# Substitutions in a nanobody against a Chloroflexota protein

The target is a virulence factor domain-containing protein from Chloroflexota, or possibly one domain of it.

Target sequence: MATIRIMYWKEIPVQIQILDGPNSKSIQLDSRFQEGVDAIAMFDGSAGTDAYIDSWHWGKEQNITTNAETESKNLADQYNKNFPNDFVKRIRDLHRSGTRKPSPGAVDHWLN

Starting nanobody: QVQLVESGGGLVQAGGSLRLSCAASERTFSEYVMGWFRQAPGKEREFVAAIFWTGGRTDYADSVKGRFTISRDNNKNTISLQMNSLKPEDTAVYYCAAKRIQSGGSGRESDKHWGQGTQVTVSS

Modelled complex:
């Protein structure tokens, strides 16, 4: 039985992990996600501090009942294609307005 | 429980180089973020560098950018810190650290695992 989980830096997804017993496999999302982490970490003061290392978290695990490779690839494609191109700006706006929730999954609704 | 063992510290002249190494007792890279911290006498421990599971992604304190390079060897379960252009201000005990990636949005200082430290002394 396999599970999928997403690695986040605060609310920003960066990687999909497939867990199959003791084995794991990872799919890196497009580079724009890690670049977004860098930009937000500079903006919110996390860069170069403990906060940067302390803010990596897993999202909720999903059980896979079909082909894990196909499902994980489809999930990665969904993020790469549908996650807003302006998500860095959106996060900055939320932060300035005091409504930012810097936690895993908080902005996944932006996929649609 | 992960155990971390640092090596490679020593005495070096200003402008010199050292390479630190940290061996982990168990597989760390899929479940941990790893990095280096340092503590000079009378000062708080400060972040130096971190490296992440996704390969080339690194972060550095401003004071060491361009001089230090963190790297990893997943097969040997080690991370290294190449320290170039060393200054007397770099004198400190250097600690390897591993933080398990947790579910949820909160990390706690007690979740880091620390090595014993290795002394780096840079003479002027």
């Amino acid at each position: 039985m396999a599970t999928i989980r997403i690695m986040y830096w605060k609310e920003i997804p960066v990687q999909i992990q497939i867990l199959d017993g003791p084995n794991s496999k990872s799919i890196q999302l497009d580079s724009r996600f890690q670049e977004g982490v860098d930009a937000i970490a500079m903006f919110d003061g996390s860069a170069g501090t403990d906060a940067y290392i302390d803010s990596w978290h897993w999202g909720k695990e999903q059980n896979i009942t079909t082909n894990a490779e196909t499902e994980s690839k489809n999930l990665a494609d969904q993020y790469n294609k549908n996650f807003p191109n302006d998500f860095v700006k959106r996060i900055r706006d939320l932060h300035r307005s005091g409504t930012r929730k810097p936690s895993p999954g908080a902005v996944d609704h932006w996929l649609n | 429980q992960v155990q971390l063992v640092e090596s490679g510290g020593g005495l070096v002249q200003a402008g010199g180089s050292l390479r630190l190494s940290c061996a982990a007792s168990e597989r760390t890279f899929s479940e941990y973020v790893m990095g280096w911290f340092r503590q000079a006498p009378g000062k708080e421990r400060e972040f130096v560098a971190a490296i992440f599971w996704t390969g080339g992604r690194t972060d550095y304190a401003d004071s060491v950018k361009g001089r230090f390079t963190i790297s990893r060897d997943n097969n040997k379960n080690t991370i290294s810190l190449q320290m170039n252009s060393l200054k007397p201000e770099d004198t400190a005990v250097y600690y390897c650290a591993a933080k398990r990636i947790q579910s949820g949005g909160s990390g706690r200082e007690s979740d880091k695992h620390w090595g014993q430290g290795t002394q780096v002394t840079v003479s002027s």

The site spans target helices, carrying Q34, D38, D50, Y52, I53 and D54, and target strands, carrying M7, Q15, W56, H57 and W58. The binder meets it with its framework and three variable loops, CDR1 to CDR3. Numbering is sequential along each chain, not by an antibody scheme.

Every structure and binding outcome here comes from computation, not measurement. Each variant is built on the running best and compared with it, and only improvements carry forward.

## Q102D

Problem: Binder Q102 in CDR3 shares a backbone hydrogen bond with target W58. Explain briefly how Q102D changes predicted binding.

Solution: It leaves predicted binding about as is. Aspartate adds a hydrogen bond to target H57 and keeps the backbone bond, which probably matters more than the side chain.

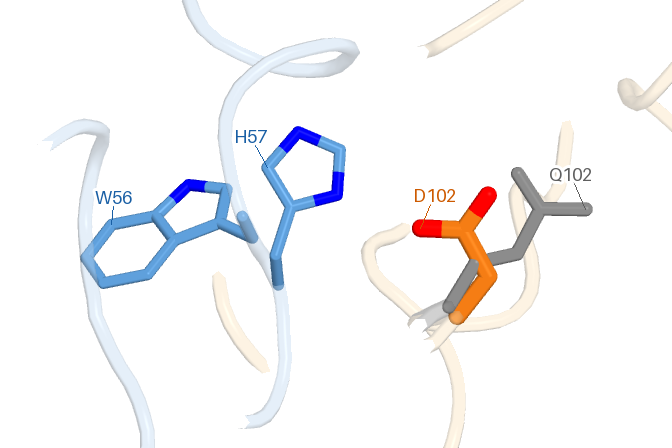
Q102D beside target W56 and H57, with the old side chain gray, the new one orange and target residues blue. Only one of the repeated predictions is pictured each time, with dashes for its possible hydrogen bonds; the text goes by what most predictions agree on, which may be fewer bonds.

## S30R and I101F

Problem: Binder S30 in CDR1 grazes target Q17 and W58. I101 in CDR3 rests against target M7, W56, H57 and W58, and its backbone hydrogen-bonds to W58. Is S30R with I101F deleterious?

Solution: Yes, severely, in the prediction. No reliable pose emerges. Phenylalanine may be too bulky for isoleucine's niche, but neither substitution is tested alone.

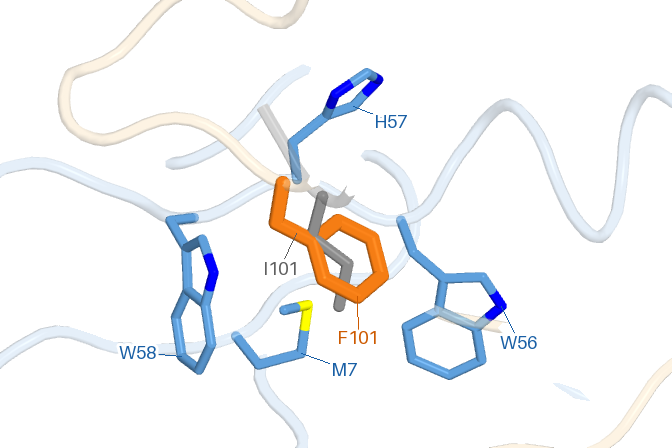
I101F with target M7, W56, H57 and W58.

## G104A

Problem: Binder G104 in CDR3 only brushes target H57, W58 and P104. True or false: G104A would boost predicted affinity.

Solution: True, predicted affinity goes up, and G104A joins the running best. Alanine packs against target H57 and P104, so its methyl group probably fills a small gap.

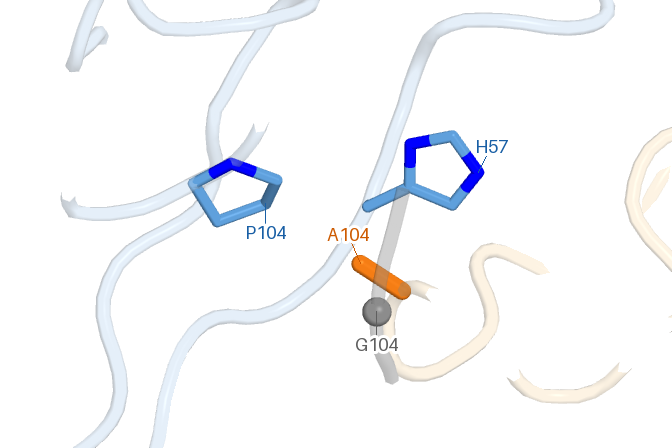
G104A with target H57 and P104.

## G35N

Problem: Binder G35 in CDR1 has no steady target contact. Is modelled binding impaired by G35N?

Solution: Yes, modelled binding is impaired. Asparagine reaches target I53, but binder V33 loses that residue, and binder F47 and D59 lose contacts with target T49 and G48. The added side chain may crowd its neighbors.

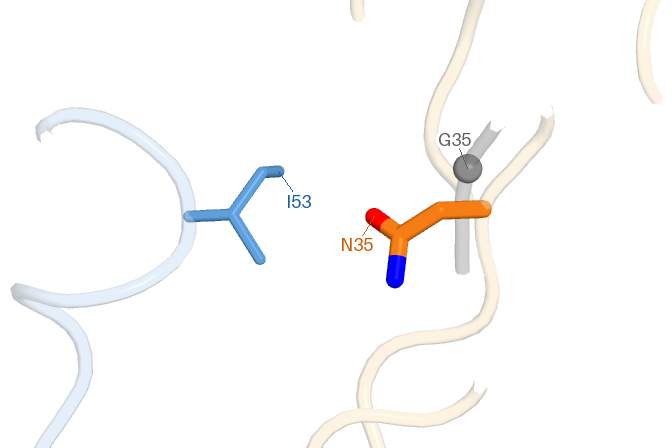
G35N with target I53.

## G35L and K112F

Problem: Binder G35 lacks a steady partner, while K112 in CDR3 forms a salt bridge with target D54. Hypothetically, would G35L with K112F make binding worse or better?

Solution: Worse, by prediction. Phenylalanine loses the bridge, leucine hardly reaches target I53, and binder V33 and F37 lose packing. Crowding, lost charge or both could be responsible.

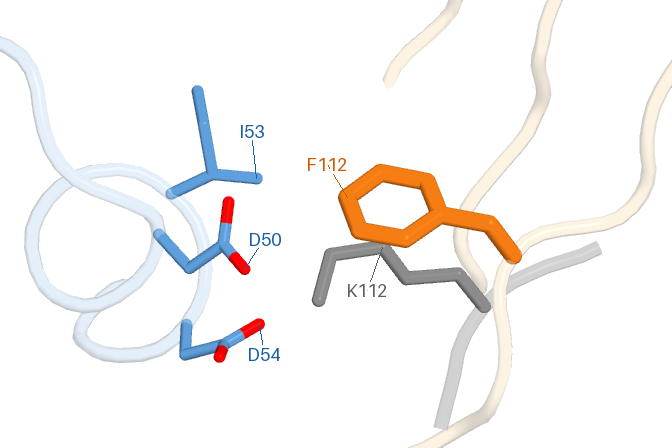
K112F with target D50, I53 and D54.

## R57N and G105Y

Problem: Binder R57 in CDR2 lies against target Q34 and forms a salt bridge with D38. G105 in CDR3 makes no lasting contact. How does R57N with G105Y change predicted binding?

Solution: The pair boosts predicted binding, and both carry forward. Asparagine trades the bridge for a hydrogen bond to target Q28, while tyrosine lies against target G59 and K60. Binder E109 also gains a hydrogen bond to target H57, and binder K112 a bridge to target D50. The wider interface probably helps, though the credit cannot be divided.

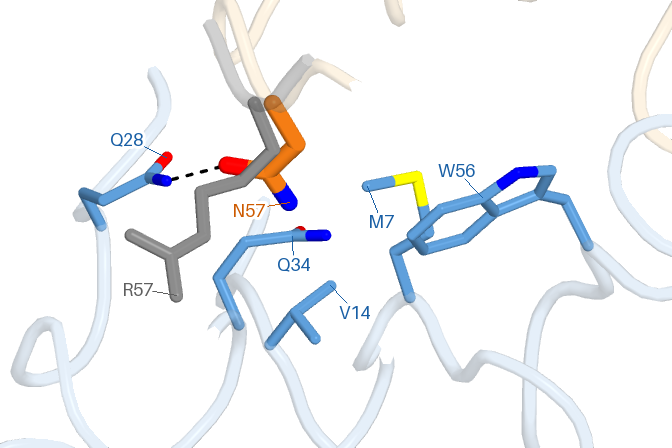
R57N, with the old binder laid onto the new pose, beside target M7, V14, Q28, Q34 and W56.

## K112D

Problem: Binder K112 now bridges to target D50 and D54 and touches I53. Is K112D deleterious?

Solution: Yes, it is predicted to be deleterious. Aspartate holds no steady contact, and binder K99 loses its packing against target D54. This acidic helix likely favors a positive partner and repels a negative one.

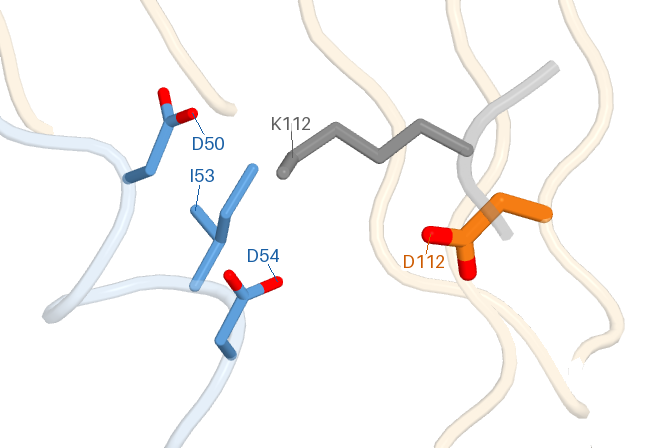
K112D with target D50, I53 and D54.

## F52D

Problem: Binder F52 in CDR2 sits against target M7. True or false: F52D would raise predicted affinity.

Solution: False; predicted affinity stays about level. Aspartate only skims target W56, but binder W53 gains packing against target M7 and Q15, perhaps compensating for the lost ring.

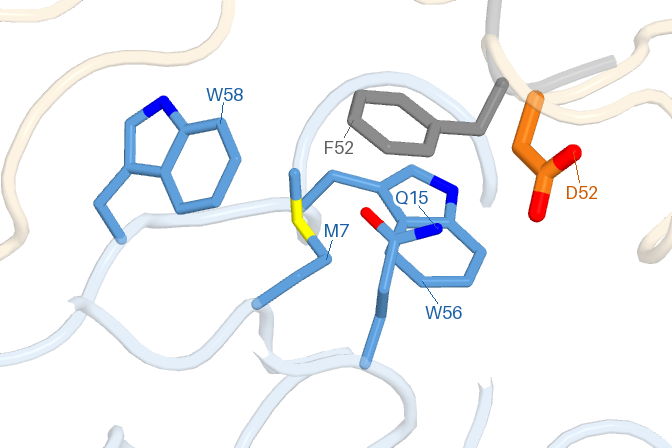
F52D with target M7, Q15, W56 and W58.

## T54D

Problem: Binder T54 in CDR2 lightly touches target Q15, Q17 and S26. Is binding impaired by T54D?

Solution: No, computed binding is preserved. Aspartate has only faint contact with target Q15 and S26, suggesting that neither side chain contributes much.

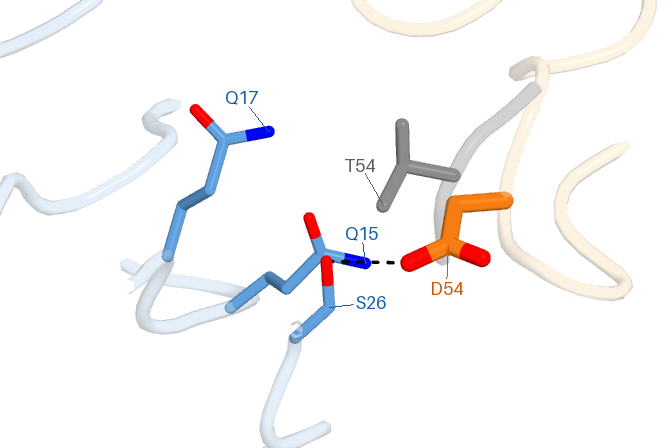
T54D with target Q15, Q17 and S26.

## T58L

Problem: Binder T58 in CDR2 grazes target D38 and Y52. Would T58L make predicted binding worse or better?

Solution: Neither, the prediction says. Leucine merely brushes target Q34, apparently finding no surface to bury itself against.

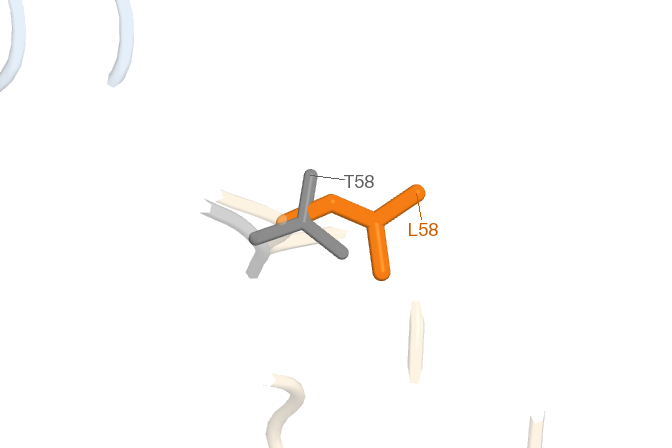
T58L, with no target residue close enough to draw.

## Q102S and S103R

Problem: In CDR3, binder Q102 pairs its backbone with target W58, and S103 skims target H57 and W58. Explain briefly how Q102S with S103R changes binding.

Solution: It sharply erodes predicted binding. Serine keeps the backbone bond, and arginine makes only glancing contacts. Binder A104 loses its backbone bond to target W58, and binder Y105 leaves target G59 and K60. Arginine's bulk may displace the loop, though Q102S could contribute.

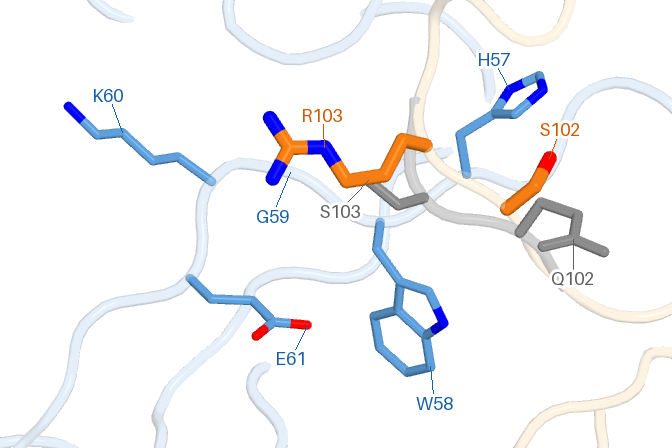
Q102S and S103R with target H57, W58, G59, K60 and E61.

## I101V

Problem: Binder I101 nestles among target M7, W56, H57 and W58. Is I101V deleterious?

Solution: No, it is predicted to be neutral. Valine loses target M7 but keeps the other contacts, so a smaller branched hydrophobic residue seems sufficient.

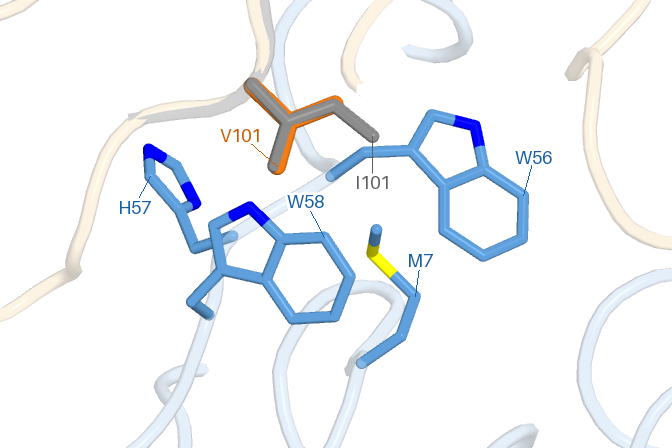
I101V with target M7, W56, H57 and W58.

## S103W and E109Y

Problem: In CDR3, binder S103 skims target H57 and W58, while E109 touches and hydrogen-bonds to target H57. True or false: S103W with E109Y would boost affinity.

Solution: False; predicted affinity drops steeply. Tryptophan packs against target R5, W58, G59 and E61, but binder Y109 has no steady contact and Y105 again loses target G59 and K60. Bulk at 103 may disturb the loop, or the lost hydrogen bond may matter.

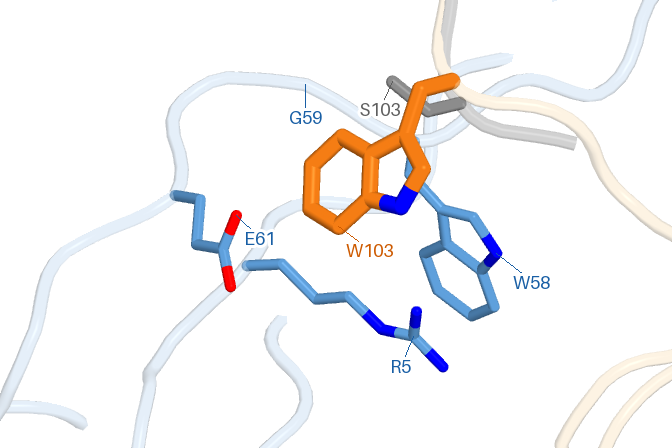
S103W with target R5, W58, G59 and E61.

## D59I

Problem: Binder D59 in CDR2 rests on target Y52, near the like charge of target D38. Is binding impaired by D59I?

Solution: No, modelled binding is preserved. Isoleucine removes the charge and contacts target Q34, Y52 and W56. The contacts do not explain why no gain follows.

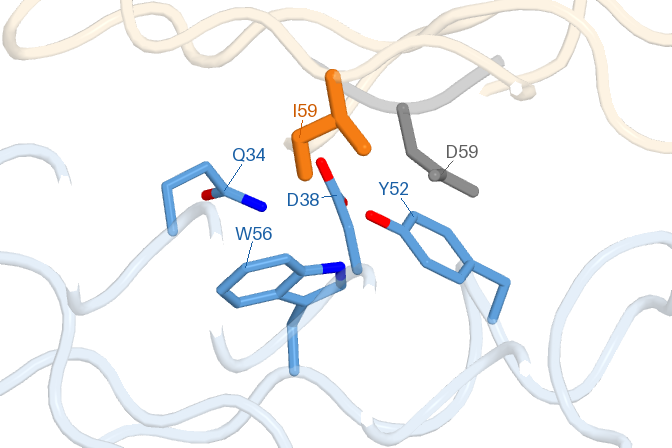
D59I with target Q34, D38, Y52 and W56.

## G55F and Y105F

Problem: Binder G55 in CDR2 brushes target Q15, S26 and Q28, while Y105 lies against target G59 and K60. Would G55F with Y105F make binding worse or better?

Solution: Neither, as computed. Binder F55 packs against target M7, V14, Q15 and Q28, and F105 keeps the tyrosine's contacts. Binder K112 loses its bridge to target D50, so gains and losses may cancel.

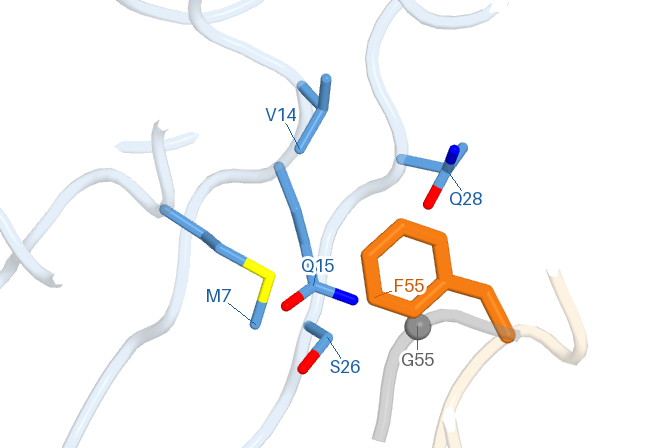
G55F with target M7, V14, Q15, S26 and Q28.

## F52L

Problem: Binder F52 in CDR2 contacts target M7. Explain briefly how F52L changes binding.

Solution: It greatly boosts predicted binding and joins the running best. Leucine packs against both target M7 and W56. Nearby, binder T54 gains a backbone hydrogen bond to target Q15, while binder N57 and D59 reach target W56 and A47, respectively. Leucine may let CDR2 settle closer than the rigid ring does, while supplying hydrophobic contact that aspartate cannot.

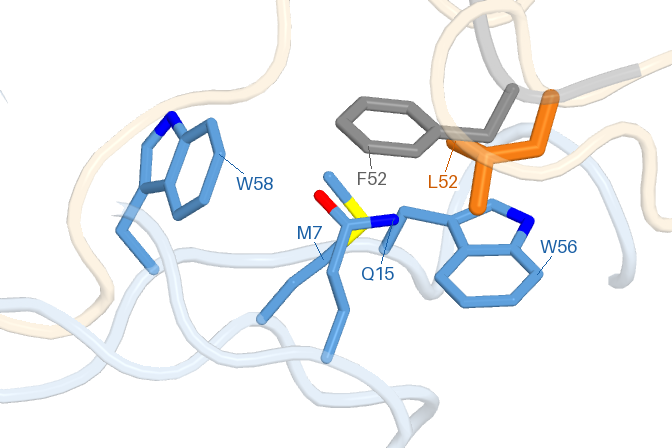
F52L with target M7, Q15, W56 and W58.

## G55S and K99I

Problem: Binder G55 grazes target Q15, Q28 and Q34, and K99 in CDR3 leans on target I53 and D54. Is G55S with K99I deleterious?

Solution: Yes, predicted binding suffers. Isoleucine keeps target I53 but loses D54, serine scarcely reaches target Q28, and binder T54 loses its backbone bond to target Q15. Removing a positive charge beside the acidic helix, restricting CDR2's backbone, or both may be the cause.

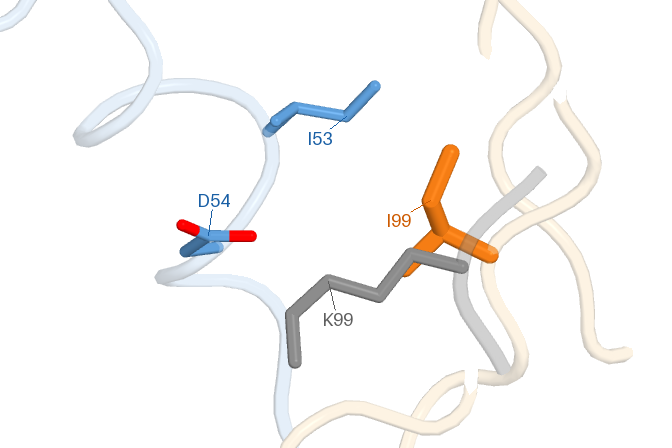
K99I with target I53 and D54.

## The final design

The overall best carries G104A, R57N, G105Y and F52L. It has a confidently modelled interface and is predicted to bind far better than the start.

Final sequence: QVQLVESGGGLVQAGGSLRLSCAASERTFSEYVMGWFRQAPGKEREFVAAILWTGGNTDYADSVKGRFTISRDNNKNTISLQMNSLKPEDTAVYYCAAKRIQSAYSGRESDKHWGQGTQVTVSS

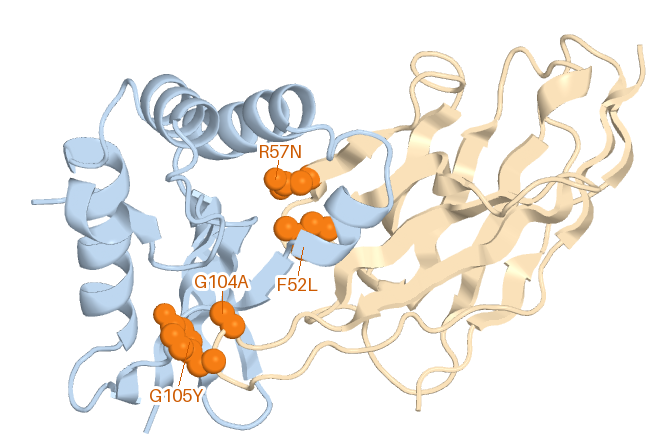
The final complex, with the target pale blue, the binder pale orange and side chains that differ from the start as orange spheres.

## What this target wants

Along the target's strands, the predictions favor moderately sized hydrophobic side chains: leucine at binder position 52 against target M7 and W56, and isoleucine or valine at 101 against target W56 to W58. They also favor alanine at 104 and a CDR3 backbone hydrogen-bonded to target W58. An aromatic ring at binder 105 covers target G59 and K60, though its gain appears only together with asparagine at 57.

At the target's acidic helix, the predictions favor lysine at binder 112, and possibly at 99, with binder V33, F37 and F47 packed around target I53. Binder positions 54, 58, 59 and 102 tolerate the single substitutions tried, without gain.

The predictions argue against a negative charge at binder 112 and against replacing G35. Less certainly, because the evidence comes from paired substitutions, they argue against bulky residues at binder 101 or 103 and against losing E109.